The target is a YqeG family phosphatase of the HAD IIIA type. Its binding site is built mostly from loops and helices, with arginines set among aromatic and aliphatic side chains.

Target sequence: MNDPLKPDEYVARVASIDFGALAERGIRYFCFDVDNTLVPQHGHEIVPSAKEAIAMARQAGHIEDICLISNVMFRGRRITRLERIAADLEIEKVFPALLFTRKPGPTPFRWALEKLGSRPEETCMVGDQIFSDILGGNRFGFYTILVTSLGQDHWSTRLTGRRTRERRLIARYGLKPRE

Starting minibinder, 71 residues: MSESEEKKEELMEEVEDALNELEAALYAEEDAMEKAEEESDNGNAKKAYRAWQIVKTVYYIIAELVIQYLN

A model of the two together, with the target as the first chain:
Amino acid sequence: MNDPLKPDEYVARVASIDFGALAERGIRYFCFDVDNTLVPQHGHEIVPSAKEAIAMARQAGHIEDICLISNVMFRGRRITRLERIAADLEIEKVFPALLFTRKPGPTPFRWALEKLGSRPEETCMVGDQIFSDILGGNRFGFYTILVTSLGQDHWSTRLTGRRTRERRLIARYGLKPRE
Amino acid sequence: MSESEEKKEELMEEVEDALNELEAALYAEEDAMEKAEEESDNGNAKKAYRAWQIVKTVYYIIAELVIQYLN
Repeated sequence: MNDPLKPDEYVARVASIDFGALAERGIRYFCFDVDNTLVPQHGHEIVPSAKEAIAMARQAGHIEDICLISNVMFRGRRITRLERIAADLEIEKVFPALLFTRKPGPTPFRWALEKLGSRPEETCMVGDQIFSDILGGNRFGFYTILVTSLGQDHWSTRLTGRRTRERRLIARYGLKPRE
Repeated sequence: MSESEEKKEELMEEVEDALNELEAALYAEEDAMEKAEEESDNGNAKKAYRAWQIVKTVYYIIAELVIQYLN
């Protein structure tokens, strides 16, 4: 098994994903992170280019099925927001990862395989966080795509130094985001 | 929903963001600790362990307070 922190691809935005090329390789099932991947954190509107890219890939038949996985921790307003975002994307399969079921733990990824009816090698996890999305996806054998985060880091992220550790990993791997 | 309840939900979202970040940071410090130990770099292993302890302590304190608040 290779380094579980290394993404298979690094892209500047969701619209930069070549869904057709992935489909030709047999990767036709997709799990998307929401915050700072499809919607700026606390934002209410999906980035138009991401919405269009997903819709076009589905229309072209490159995406067989799709789901959302979001770490929400507690029940409340964040789940309502997640459901609204999913409805706007026309995505029915949504996992609001609560306390004890969050990425990078196994529960959301096991759920995704069951709901999508896919095998790990056919499934892609797309997200902005190495220590959540990439780590969890790689541990389950998914294809993993890291996306440049849409928003400024939350103040708590600057306090923990997590982005610095992620930047160091990206540099160690020699990765640059594809436009 | 009243304005007071709306402000409480906004604060809860900020707390949830902080908790999610602290959890992700635990995994980042665990990795740094493992890498430093593999390289026999005791200084960096110790730094990572101390950071891990702080993050873990803050995470559980905040999570416990939120759970008590919700009950």

All structures and outcomes here are computed, so better and worse refer to predictions, with no affinity measured.

The binder's first helix makes most of the starting interface. Its E13, E16, E21, E23 and E29 form salt bridges with target R77, R78, R162, R102 and R165, respectively. Binder D17 hydrogen-bonds to target Q41 and H42, and binder Y27 rests against target P104, F131 and L135. From the second helix, V66 and L70 meet target F74. Each candidate alters the parent sequence, meaning the best binder so far.

## Candidate 1: A32K

A32K is predicted to bind worse and is dropped. The first-helix alanine only grazes target R165, and with lysine the binder cannot be placed reliably. A longer, positive side chain may be unwelcome beside that arginine.

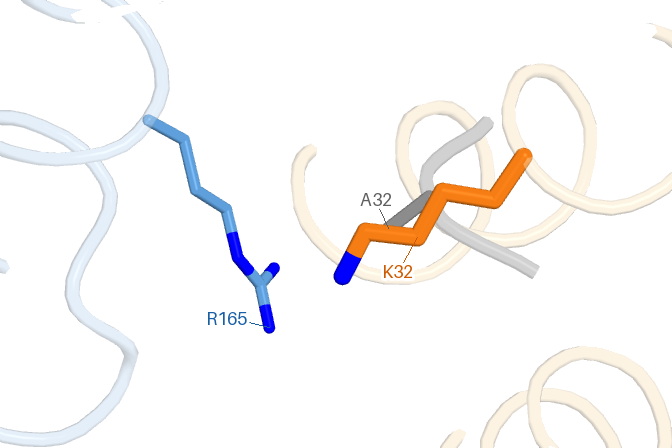
A32K beside target R165, with the old side chain gray, the new one orange and the target residue blue. These views use one predicted model apiece and draw its polar contacts as dashes; the text counts only contacts that most of the models share.

## Candidate 2: N20Y

With N20Y, the modelled interface deteriorates, and the parent sequence stands. Midway along the first helix, N20 lightly touches target N71, M73, R78 and R102. The tyrosine variant has no dependable binding pose, possibly because the ring lacks room among them.

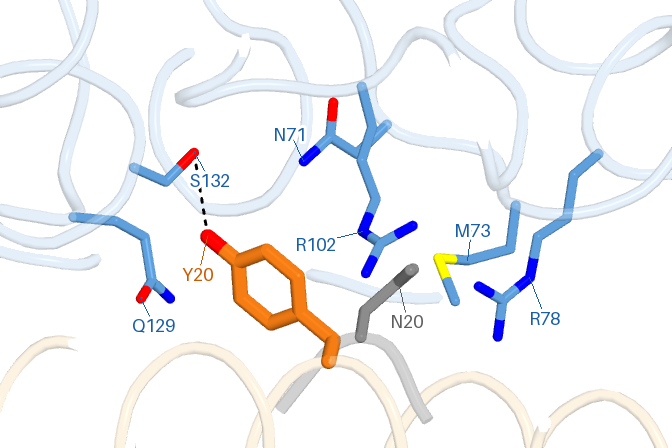
N20Y among target N71, M73, R78 and R102.

## Candidate 3: E13N

E13N is predicted to bind better and enters the parent sequence. Glutamate paired with target R77 and made a backbone hydrogen bond to R78. Asparagine gives up the salt bridge, hydrogen-bonds to target H42 and R78, and lies against H42.

Nearby, binder E9 gains a salt bridge and backbone hydrogen bond to target R78, while binder D17 loses its bridge to that arginine. Binder M12 replaces E16 and L19 against target F74. The shorter, neutral amide seems to suit this polar cluster, though the rearrangement may contribute.

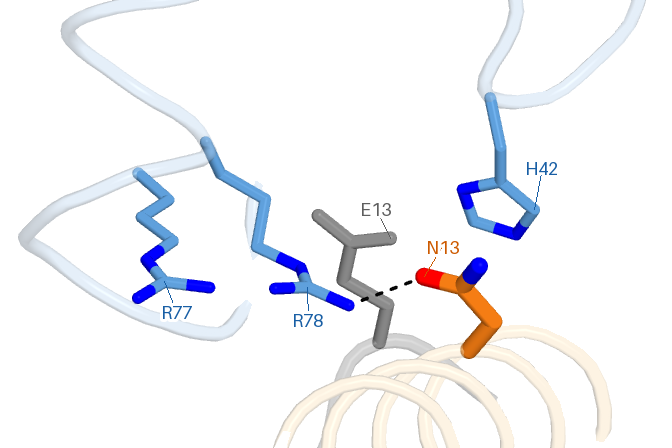
E13N with target H42, R77 and R78.

## Candidate 4: E16K

The modelled interface deteriorates sharply with E16K, so glutamate stays. E16 lies against target M73, hydrogen-bonds to its backbone and forms a salt bridge with target R78. Lysine leaves the binder's placement uncertain, plausibly because attraction to R78 becomes repulsion.

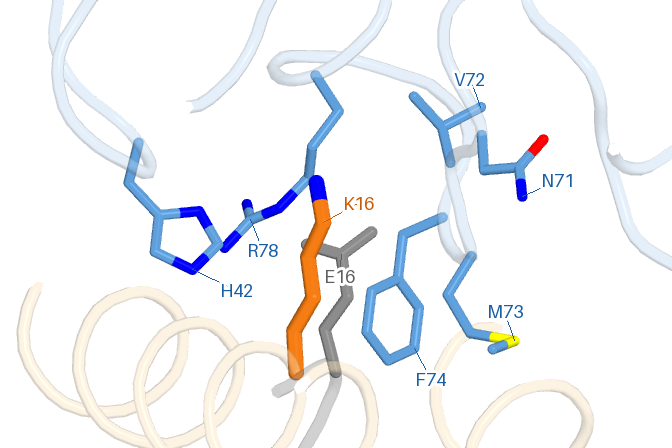
E16K laid onto the earlier design's pose, near target M73, F74 and R78.

## Candidate 5: Y27D

Y27D is predicted to bind far worse and is discarded. Tyrosine covers the nonpolar patch of target P104, F131 and L135, whereas aspartate yields no reliable complex. A small, charged group is probably a poor substitute for the ring on this surface.

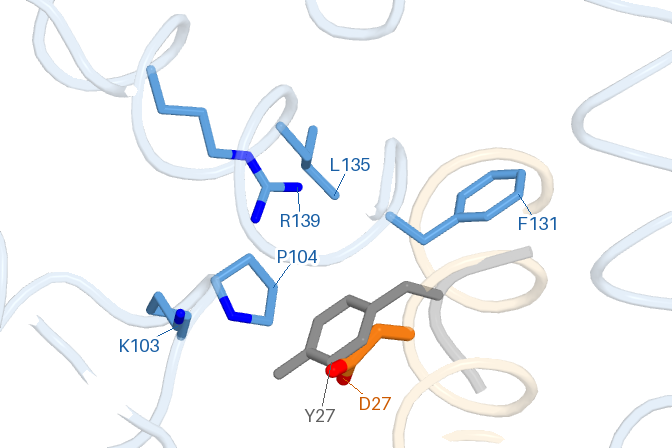
Y27D with target P104, F131 and L135.

## Candidate 6: D17H

D17H makes predicted binding worse, leaving the parent sequence as it is. Aspartate hydrogen-bonds to target Q41 and H42 and touches H42 and H154. Histidine rests against Q41 and H154 without those bonds, a likely cause of the decline. Binder E9 also loses its backbone hydrogen bond to target R78, and binder A25 leaves target T160.

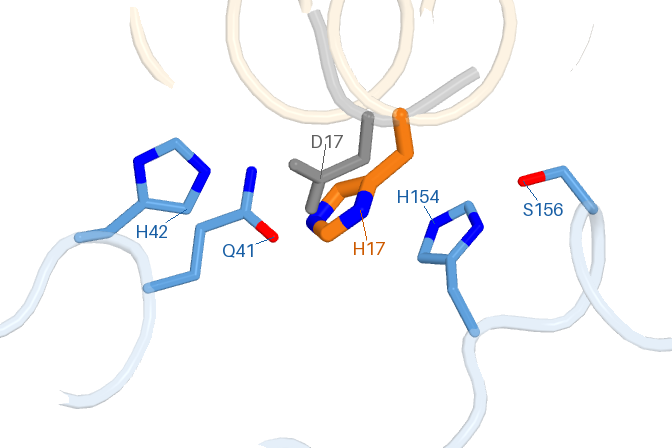
D17H with target Q41, H42 and H154.

## Candidate 7: Y27Q

Under Y27Q, the modelled interface deteriorates severely, and tyrosine is retained. Its contacts with target P104, F131 and L135 give way to an uncertain pose. Glutamine is neutral, so aspartate's charge is unlikely to be the whole problem at this position; both changes remove the aromatic ring.

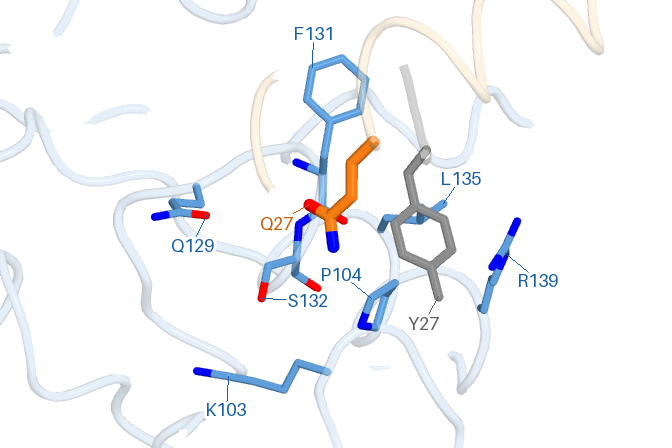
Y27Q laid onto the earlier design's pose, near target P104, F131 and L135.

## Candidate 8: E23L

E23L is predicted to bind much worse and is set aside. Leucine still touches target R102 but cannot form glutamate's salt bridge. Binder Y27 loses target F131 and L135, and binder A24 loses target R162, although binder E16 and I67 gain contact with target F74. The bridge may help seat this stretch of the first helix.

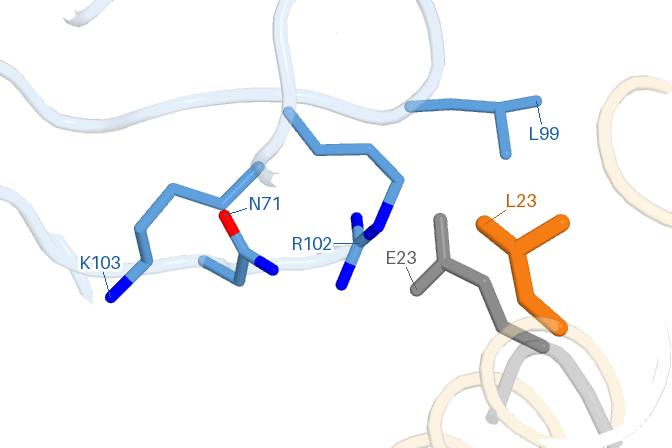
E23L with target L99, R102 and K103.

## Candidate 9: E14Y

Predicted binding is essentially unchanged by E14Y, which is not carried forward. Glutamate's hydrogen bonds to target H154 and W155 are exchanged for tyrosine packing against W155, which binder A18 now also touches. Binder D17 loses its packing against target H42 and H154, and binder E9 its backbone bond to target R78. Gains and losses appear to cancel.

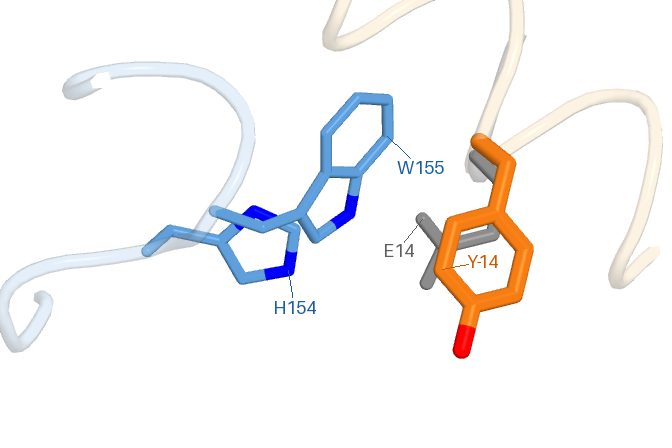
E14Y beside target H154 and W155.

## Candidate 10: E9G

The modelled interface deteriorates with E9G, so E9 remains. Early in the first helix, this glutamate forms salt bridges with target R77 and R78, while glycine only brushes R78. Binder Y27 also loses target F131, and binder I67 replaces V66 against target F74. Lost charge pairing and glycine's low helix propensity could both contribute.

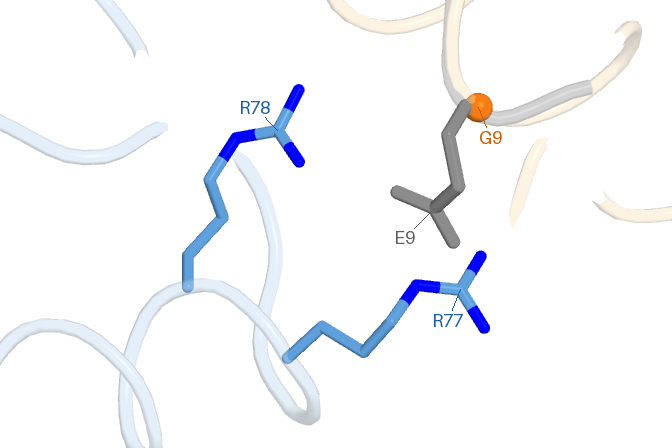
E9G beside target R77 and R78.

## Candidate 11: E30W

With E30W the modelled interface improves, and the change joins the parent sequence. The first-helix glutamate scarcely reaches target R139, and tryptophan makes no consistent contact with the target. The contacts do not explain this gain.

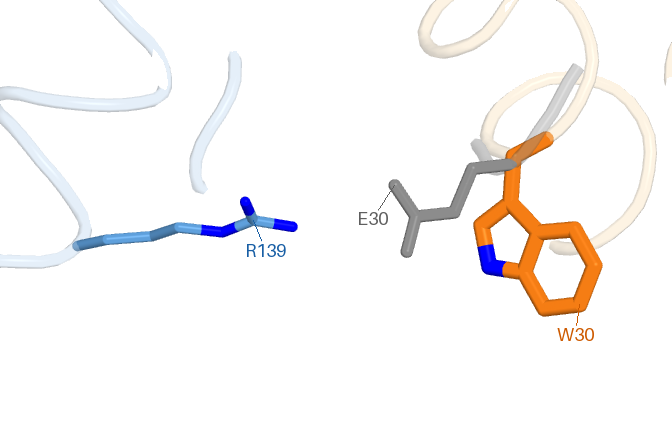
E30W with target R139.

## Candidate 12: A24Y

A24Y is predicted to bind better and is carried forward. Alanine touches target F131 and R162; tyrosine keeps both and extends to R165 and E166. The ring probably fills space left open by the methyl group, lying against the long arginine side chains.

Farther along the helix, binder D31 leaves the like-charged target D3, touches F131 and forms a salt bridge with R172. Less favorably, binder K35 trades its bridge with target D3 for proximity to the positive R172, and binder A32 loses target R165.

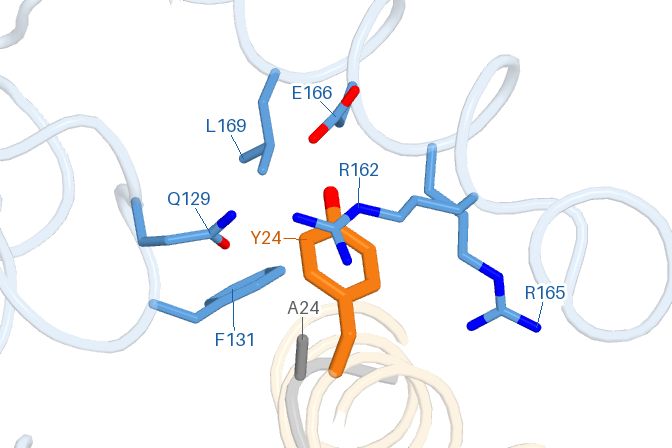
A24Y among target F131, R162, R165 and E166.

## Candidate 13: E64Q

E64Q leaves predicted binding about level, and the parent sequence keeps glutamate. Either side chain rests against target F100 from the second helix, suggesting that this contact does not need a charge.

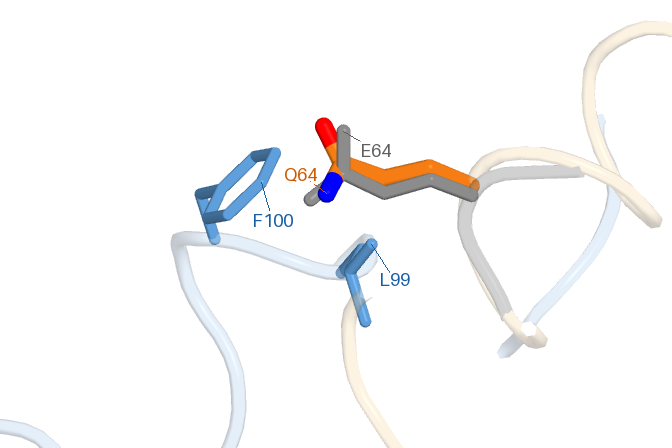
E64Q beside target L99 and F100.

## Candidate 14: D17H

D17H, now on a parent sequence that includes W30 and Y24, is again predicted to bind worse and is dropped. Histidine preserves the packing against target H42 and H154 but loses the hydrogen bonds to Q41 and H42. Binder E16 gains a hydrogen bond to target H42, while binder E9 again loses its backbone bond to target R78. The repeat suggests that packing cannot replace aspartate's polar contacts.

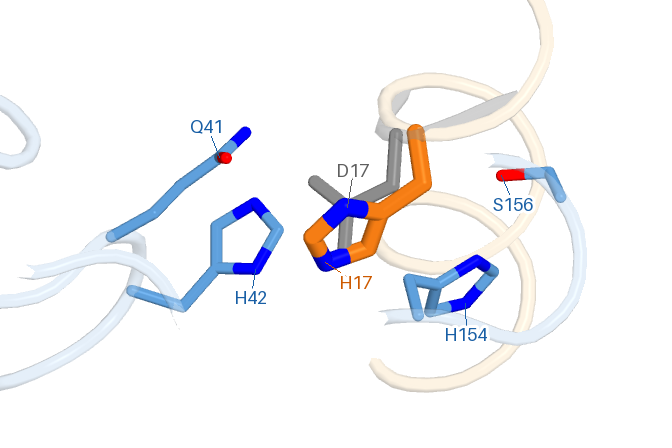
D17H with target Q41, H42, H154 and S156.

## Candidate 15: Y27I

Y27I is predicted to bind far worse, so tyrosine stays. Isoleucine touches target P104 and F131, as tyrosine does, but its neighbors shift. Binder Y24 loses target E166, and binder D31 and K35 lose their salt bridge and packing, respectively, with target R172; binder E23 gains packing against target R102. Hydrophobicity alone seems insufficient, and tyrosine's reach and flat shape may position the surrounding helix.

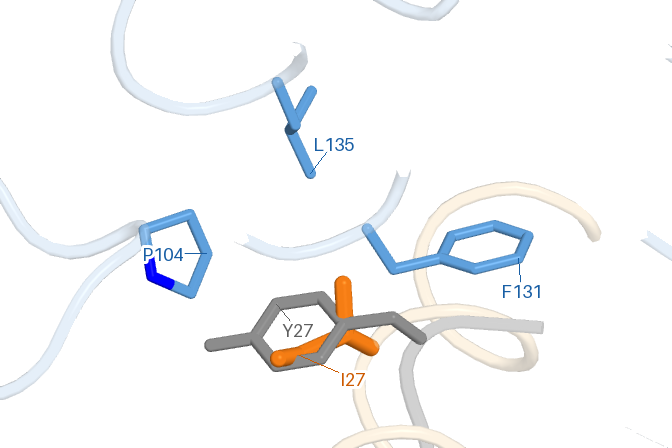
Y27I with target P104, F131 and L135.

## Candidate 16: L70Y

The modelled interface holds about steady with L70Y, which is not adopted. At the end of the second helix, both leucine and tyrosine lie against target F74, so the ring brings no evident advantage. Binder E21 loses its packing against target R162.

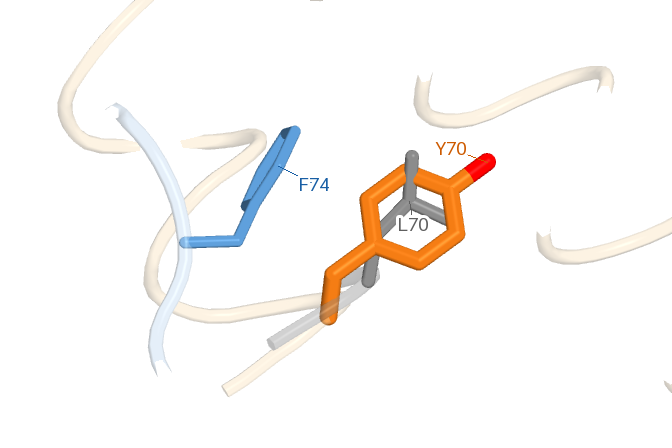
L70Y beside target F74.

## The resulting design

The best design carries E13N/A24Y/E30W. It is predicted to bind far better than the starting minibinder, and its interface is modelled with confidence.

Final sequence: MSESEEKKEELMNEVEDALNELEYALYAEWDAMEKAEEESDNGNAKKAYRAWQIVKTVYYIIAELVIQYLN

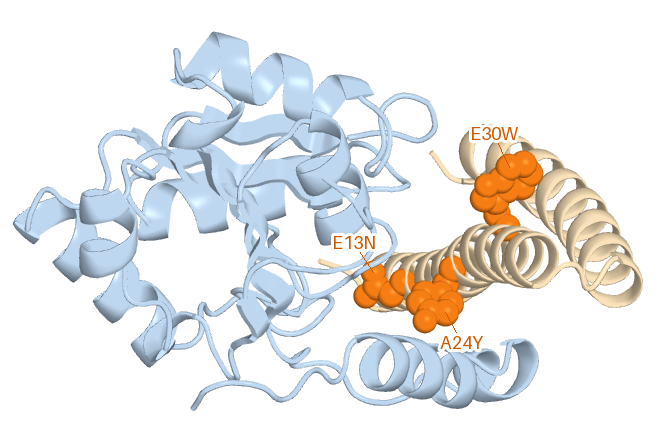
The whole final complex, with the target pale blue, the binder pale orange and the side chains of E13N/A24Y/E30W as orange spheres.

## What this target wants

The predictions favor a helix that offers acidic side chains to the target's arginines: binder E9 to R77 and R78, E16 to R78, and E23 to R102. Binder E21, E29 and D31 also pair with target R162, R165 and R172, though these positions are untested. Around target Q41 and H42, compact hydrogen-bonding groups are preferred, namely asparagine at binder position 13 and aspartate at 17.

Near target F131, the models favor tyrosines at binder positions 24 and 27. Tryptophan at 30 also helps, for reasons the contacts leave open. The second helix adds packing against target M73, F74, L99 and F100, and tolerates glutamine at 64 or tyrosine at 70, much as the first helix tolerates tyrosine at 14.

The predictions argue most strongly against replacing binder Y27 with a smaller, nonaromatic residue, reversing the charge at 16, or removing the salt bridge at 23. They also disfavor glycine at 9, histidine at 17, a bulky tyrosine at 20 and lysine at 32.